# Side-chain choices in a minibinder against a DinB-like protein

The binder covers a surface of helices and loops on a bacterial DinB-like domain-containing protein, where aromatic rings, histidines and glycines lie among charged side chains. Every structure and outcome here reflects a computed view of the interface rather than a laboratory measurement.

Target sequence: MPFRLDAVVAALARTPAVLDALLRTLPDEWVDGTEGPGTWSPRQVVAHLVDGERVDWTVRARAILAKETPTFAPYDIGGSVEQATDRPLTAWLDAFADARAENLAWLRSAHLTEVDLERTGIHPTFGLVTLRQLLATWVVHDHGHIVQIARTLARQSRDEVGPWTAFLSVFDG

Starting minibinder, 76 residues: MTDSEFRKRDLEIAKEIKEKFKNSPNPTPETMRELVRRAARQAAEEELGDDASDDAIEALYREIKRRLEYLLEAFI

A model of the two together, with the target as the first chain:
């Protein structure tokens, strides 16, 4: 599918409502459930998403627009996940919605052109990347975490689905 | 191990994978996948030791591989 900035903005705008619908009224035992030791709960995933809104996507986008091929600071993943239980899920969901809305207001105001989308930055792991690639990755990153949350929620009922366990691929590996 | 201890070990492994990928000549997406598989297998073998069955090692390998894949995807 060819890149379309309007479709990217529309997809990014929908993620807060999707997370809200999946999570807001669920019991804490579902929201804090995991797929196993060392994996993240839905609360931890939302906390991670909030952190990305503050220090990743638009920080890198602004850097690309401000100077010729900047080098991005590495993203430090550790702290937000550890702090997830410090706040109720509703606070994390509200923080994510507010941060996303602020970032989209900026993105809309930037009036990006096709020339802007070809501007580059240096990713600390992947090397040379374009603004177009960064914005597309932002959408796919949202979707990857929605899949992660949905799989984790499904696993909370694993012991209750009886013989359907053999046929439900969400329980695979 | 506690959940926190698993996350700390996995973060160190992920950092090593990122450095190896960064230093690889002409890396491809398969370069990343092979680095993840190798690291996950090594960690499973180290955790279970020489006496573990092939089935036990394979099961833990898949679990560690999934954890590393999620972790690496999260830090984009």
């Amino acid at each position: 599918m060819p890149f379309r900035l309007d479709a990217v903005v529309a997809a990014l705008a929908r993620t807060p409502a999707v997370l809200d619908a999946l999570l807001r009224t669920l019991p804490d035992e579902w929201v804090d459930g995991t797929e196993g030791p060392g994996t993240w709960s839905p609360r931890q995933v939302v906390a991670h998403l909030v952190d990305g809104e503050r220090v990743d996507w638009t920080v890198r986008a602004r850097a690309i627009l401000a100077k010729e091929t900047p080098t991005f600071a590495p993203y430090d993943i550790g702290g937000s996940v550890e702090q997830a239980t410090d706040r109720p899920l509703t606070a994390w969901l509200d923080a994510f919605a507010d941060a996303r809305a602020e970032n989209l207001a900026w993105l809309r105001s930037a009036h990006l052109t096709e020339v802007d989308l070809e501007r580059t930055g240096i990713h600390p792991t992947f090397g040379l990347v374009t603004l177009r690639q960064l914005l597309a990755t932002w959408v796919v990153h949202d979707h990857g975490h929605i899949v992660q949350i949905a799989r984790t929620l499904a696993r909370q009922s694993r012991d209750e689905v009886g013989p359907w366990t053999a046929f439900l691929s969400v329980f695979d590996g | 191990m506690t959940d926190s201890e698993f996350r700390k070990r996995d973060l160190e492994i992920a950092k090593e994978i990122k450095e190896k990928f960064k230093n690889s000549p002409n890396p491809t997406p398969e370069t990343m996948r092979e680095l993840v598989r190798r690291a996950a297998r090594q960690a499973a073998e180290e955790e279970l030791g020489d006496d573990a069955s092939d089935d036990a090692i394979e099961a833990l390998y898949r679990e560690i591989k999934r954890r590393l894949e999620y972790l690496l995807e999260a830090f984009i």

Each variant is made from, and compared with, the best design so far, called the parent. Mutations are always in the binder.

## 1. Phe6Ile

Would Phe6Ile strengthen the binder's grip on the target?

Result: Yes, predicted binding strengthens, and this variant becomes the parent. In helix 1, Phe6 rests against target Pro37, while isoleucine reaches both Pro37 and Gly38. A compact, branched side chain may follow this loop more closely than a flat ring.

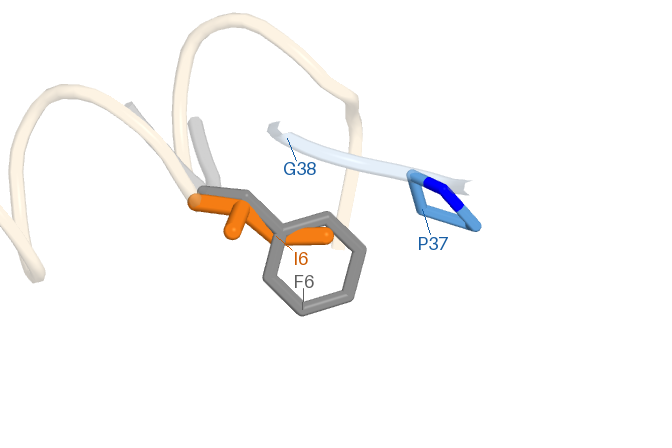
Phe6Ile beside target Pro37 and Gly38, with the old side chain gray, the new one orange and target residues blue. Here and below, any dashes link polar atoms that lie close in one sampled model; the text goes by what most predictions agree on, which may be fewer bonds.

## 2. Arg67Thr

Does the design bind worse than its parent after Arg67Thr?

Result: Yes, it is predicted to bind far worse. Arg67, in helix 3, lies along target Gly38 and Thr39, which threonine only grazes. Arginine's length probably provides the reach this loop requires.

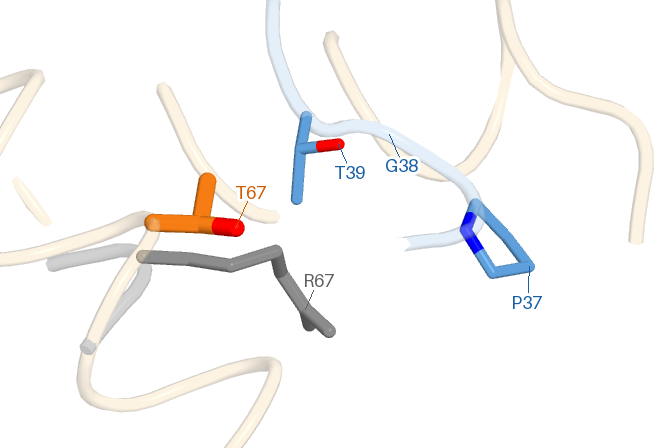
Arg67Thr beside target Pro37, Gly38 and Thr39.

## 3. Arg7Asn and Tyr70Trp

Is Arg7Asn with Tyr70Trp enhancing, neutral or detrimental for affinity?

Result: Detrimental, in the prediction. In helix 1, Asn7 loses arginine's salt bridge to target Glu82. In helix 3, Trp70 keeps target Gln148 and adds Gly144 and Val147, but gives up tyrosine's hydrogen bond to Arg151. Either lost polar link could outweigh the added packing.

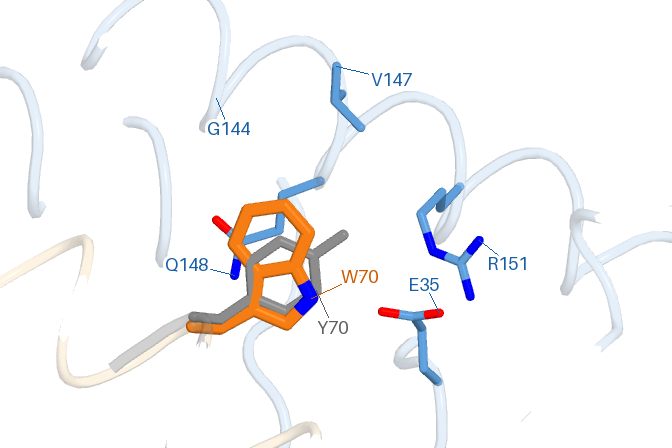
Tyr70Trp among target Glu35, Gly144, Val147, Gln148 and Arg151.

## 4. Arg66Trp

Is the Arg66Trp variant better, worse or tied?

Result: Far worse in modelled binding. Arg66, in helix 3, touches target Arg151 despite their shared positive charge. Tryptophan meets target Glu35 and Thr39 instead, and binder Ala74 loses target His48. The bulky ring may shift the helix, costing more than any relief from repulsion.

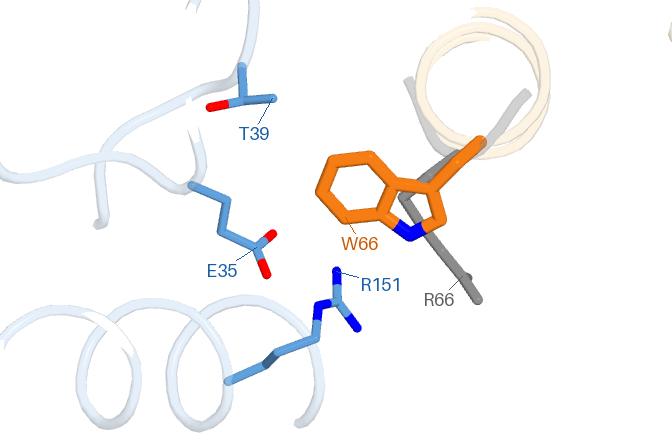
Arg66Trp with target Glu35, Thr39 and Arg151.

## 5. Ile6Arg and Ile76Leu

How do Ile6Arg and Ile76Leu affect recognition of the target?

Result: Predicted recognition suffers greatly. Arg6 still touches target Pro37 and Gly38. At the binder's tip, Leu76 keeps the backbone hydrogen bonds to target Arg60 and His123, but trades Trp57 and His141 for Phe126. Isoleucine's branching may fit better there, though either mutation could be responsible.

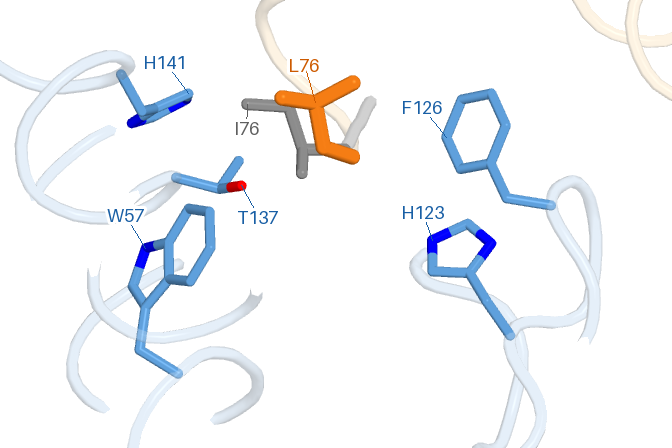
Ile76Leu among target Trp57, His123, Phe126, Thr137 and His141.

## 6. Ile6Glu and Ala74Tyr

Would Ile6Glu with Ala74Tyr tighten the grip?

Result: No, the computed grip is far weaker. In the parent, Ile6 meets target Pro37 and Gly38, while Ala74, in helix 3, nestles against target Trp40 and His48. The variant cannot be placed reliably, so its contacts offer no explanation.

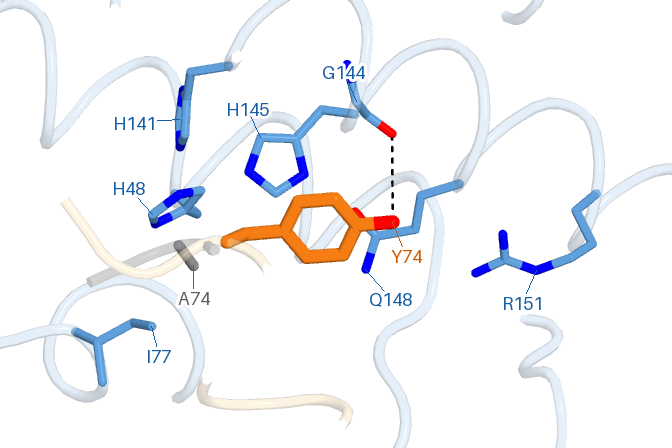
Ala74Tyr with target residues including His48, Ile77, His141 and His145.

## 7. Phe21Tyr and Phe75Ser

Is binding worse after Phe21Tyr and Phe75Ser?

Result: No, it is predicted to be better, and both mutations carry forward. Position 21, in helix 1, still touches target Phe126, and position 75, in helix 3, still touches target Ile77. Both side chains become more polar, but the unchanged partners do not explain the gain.

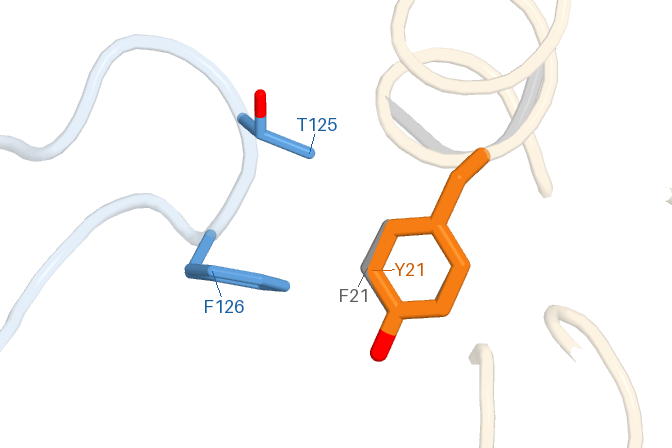
Phe21Tyr beside target Thr125 and Phe126.

## 8. Lys18Thr and Lys22Leu

Do Lys18Thr and Lys22Leu enhance affinity, leave it alone or harm it?

Result: They harm predicted affinity severely. In helix 1, Thr18 retains contact with target Thr125, and Leu22 settles against that same residue, which Lys22 only brushed. Binder Tyr21 loses target Phe126, suggesting that the pair disturbs neighbouring aromatic packing.

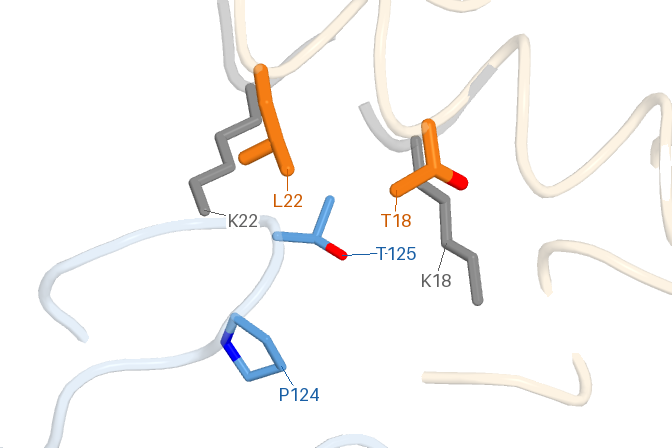
Lys22Leu and Lys18Thr beside target Pro124 and Thr125.

## 9. Ser4Lys and Glu73Ile

Which describes Ser4Lys with Glu73Ile: better, worse or a tie?

Result: Better in computed binding, so both join the parent. Lys4, in helix 1, only skims target Glu82, as serine did. In helix 3, Glu73 hardly reached target His141, whereas Ile73 sits against His145. Nonpolar contact with that ring plausibly helps, although neither mutation is tested alone.

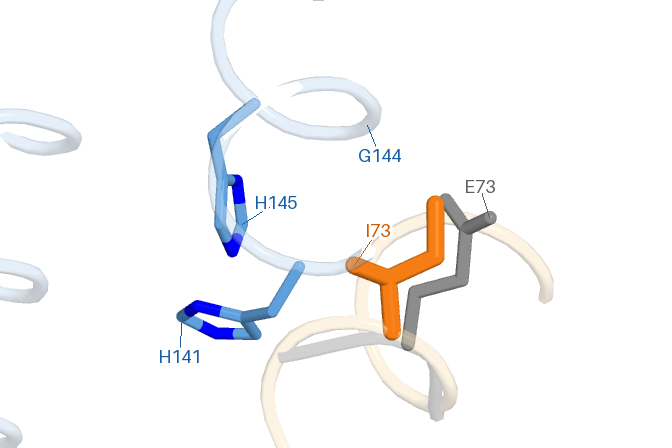
Glu73Ile near target His141, Gly144 and His145.

## 10. Ile6Phe and Tyr70Gln

What happens to recognition with Ile6Phe and Tyr70Gln?

Result: Modelled recognition falls sharply. Phe6 keeps target Pro37 and Gly38 but reverses an earlier favorable mutation. Gln70 loses tyrosine's hydrogen bond to target Glu35 and bonds instead to Gln148 and the backbone of Gly38 and Trp40. The mutations' effects cannot be separated, but new hydrogen bonds do not guarantee improvement.

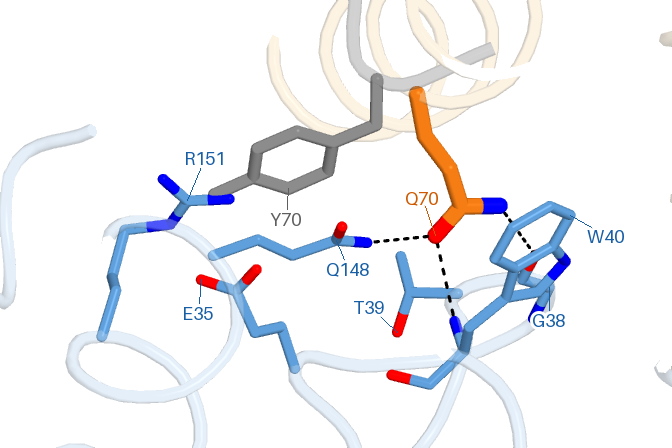
Tyr70Gln among target Glu35, Gly38, Thr39, Trp40, Gln148 and Arg151.

## 11. Ala74Lys

Would Ala74Lys give the binder a firmer hold?

Result: No, the expected hold is much weaker. Alanine's contacts with target Trp40 and His48 give way to a backbone hydrogen bond with His141, and binder Ile73 loses target His145. This spot probably has too little room for a long, charged side chain.

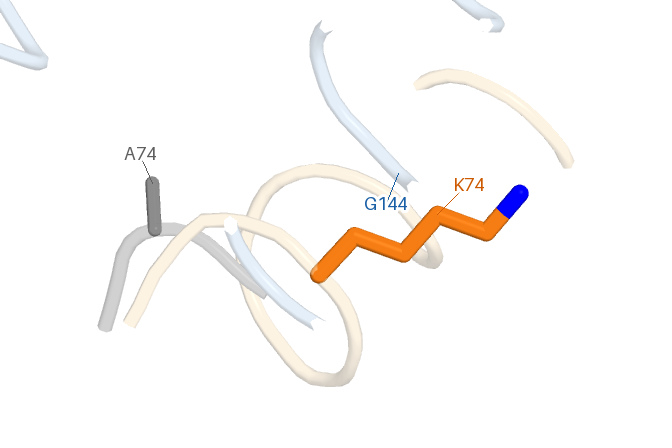
Ala74Lys near target Gly144, with the old binder laid onto the new pose.

## 12. Leu71Ala

Does Leu71Ala make a poorer binder than the parent?

Result: Yes, predicted binding is worse. Leu71, in helix 3, leans on target Trp40, while alanine makes no lasting target contact. A methyl group seems too short to reach the ring from here.

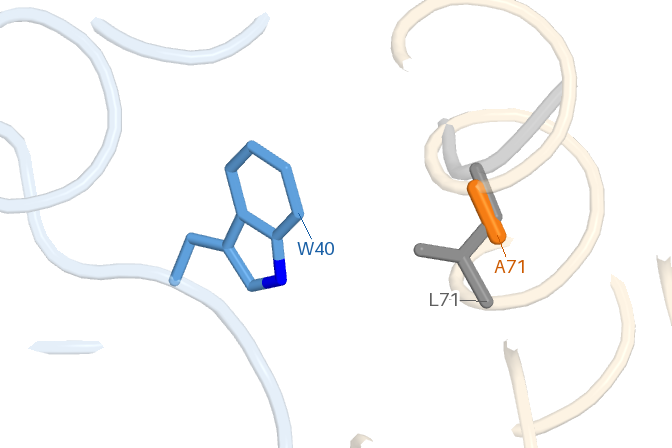
Leu71Ala beside target Trp40.

## 13. Arg66Tyr and Ala74Tyr

Are Arg66Tyr and Ala74Tyr together enhancing, neutral or detrimental?

Result: Strongly detrimental to computed affinity. Tyr66 hydrogen-bonds to target Glu35 in place of the Gly173 backbone. Tyr74 leaves target Trp40 and His48 for His141, Gly144 and His145. Earlier single mutations suggest that added bulk at either position could contribute.

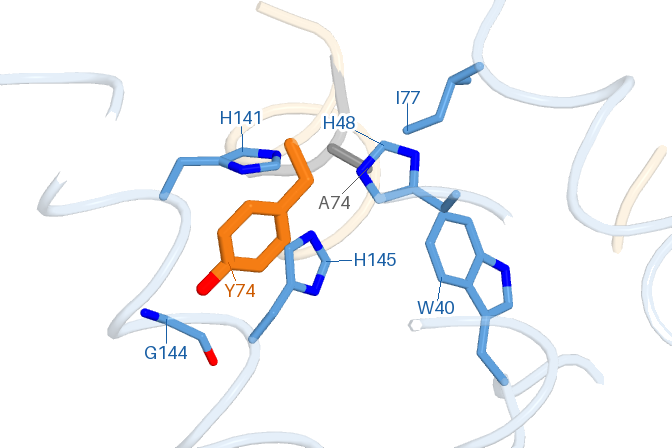
Ala74Tyr among target Trp40, His48, Ile77, His141, Gly144 and His145.

## 14. Lys4Arg

Does Lys4Arg come out better, worse or tied?

Result: Roughly tied in predicted binding, so the parent keeps Lys4. Arginine forms a salt bridge with target Glu82, which lysine scarcely reaches. Such bridges may add little when water competes for both charges.

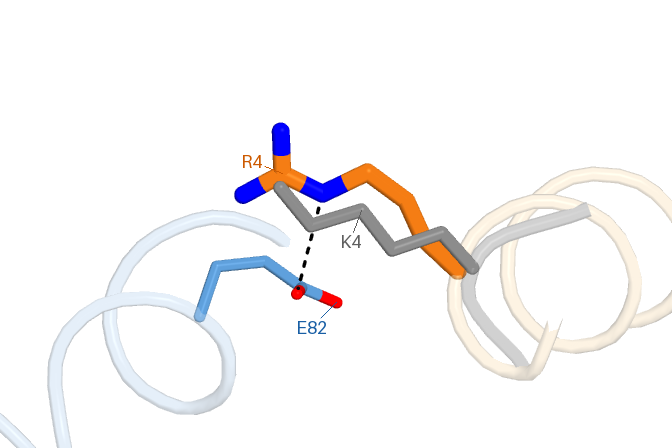
Lys4Arg beside target Glu82.

## 15. Arg66Asn and Tyr70Thr

How does recognition respond to Arg66Asn and Tyr70Thr?

Result: It is predicted to suffer. Asn66 keeps the hydrogen bond to target Gly173's backbone but loses Arg151. Thr70 still touches target Gln148 but no longer bonds to Glu35. Shorter reach at either position may account for the decline.

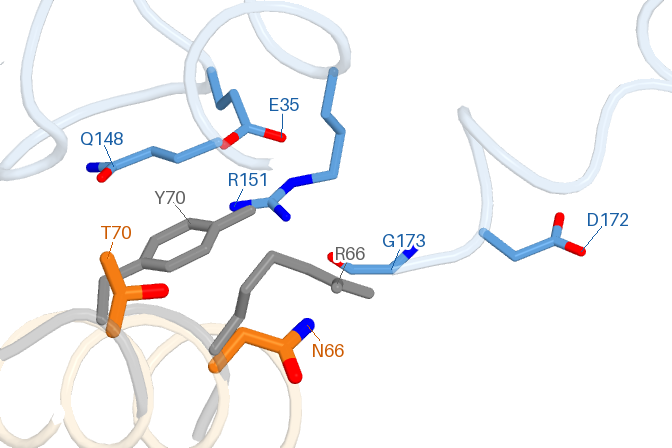
Arg66Asn and Tyr70Thr with target Glu35, Gln148, Arg151, Asp172 and Gly173.

## The final design

The best design is variant 9, carrying Ser4Lys, Phe6Ile, Phe21Tyr, Glu73Ile and Phe75Ser. Its predicted binding is far better than the starting design's, and its interface is modelled with confidence.

Final sequence: MTDKEIRKRDLEIAKEIKEKYKNSPNPTPETMRELVRRAARQAAEEELGDDASDDAIEALYREIKRRLEYLLIASI

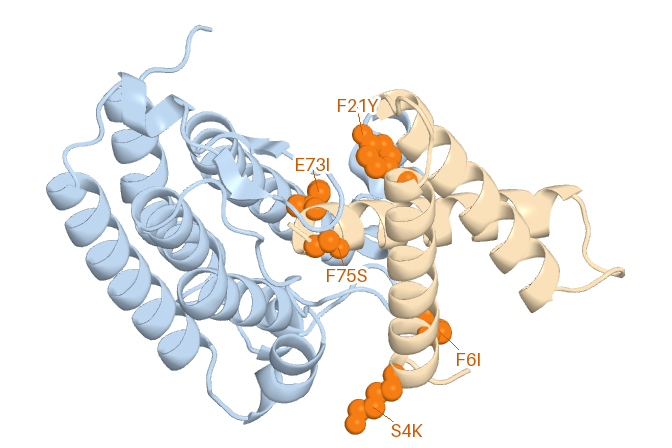
The final complex, with the target pale blue, the binder pale orange and side chains that differ from the start as orange spheres.

## What this target wants from a binder

The predictions favor an interface carried largely by binder helix 3. Single mutations give the clearest guidance: a long Arg67 along target Gly38 and Thr39, a hydrophobic Leu71 against Trp40, a small Ala74 beside Trp40 and His48, and Arg66 despite nearby target Arg151. In helix 1, they favor branched Ile6 at target Pro37 and Gly38.

Paired mutations give more tentative support to binder Tyr70 bonding to target Glu35, Arg7 pairing with target Glu82, an aromatic residue 21 beside target Phe126, and isoleucines at 73 and 76 against the target's rings.

The predictions disfavor large side chains at binder position 74, aromatic rings at 66, and shortening at 67 or 71. They also caution against giving up established packing merely to add a hydrogen bond or separate like charges.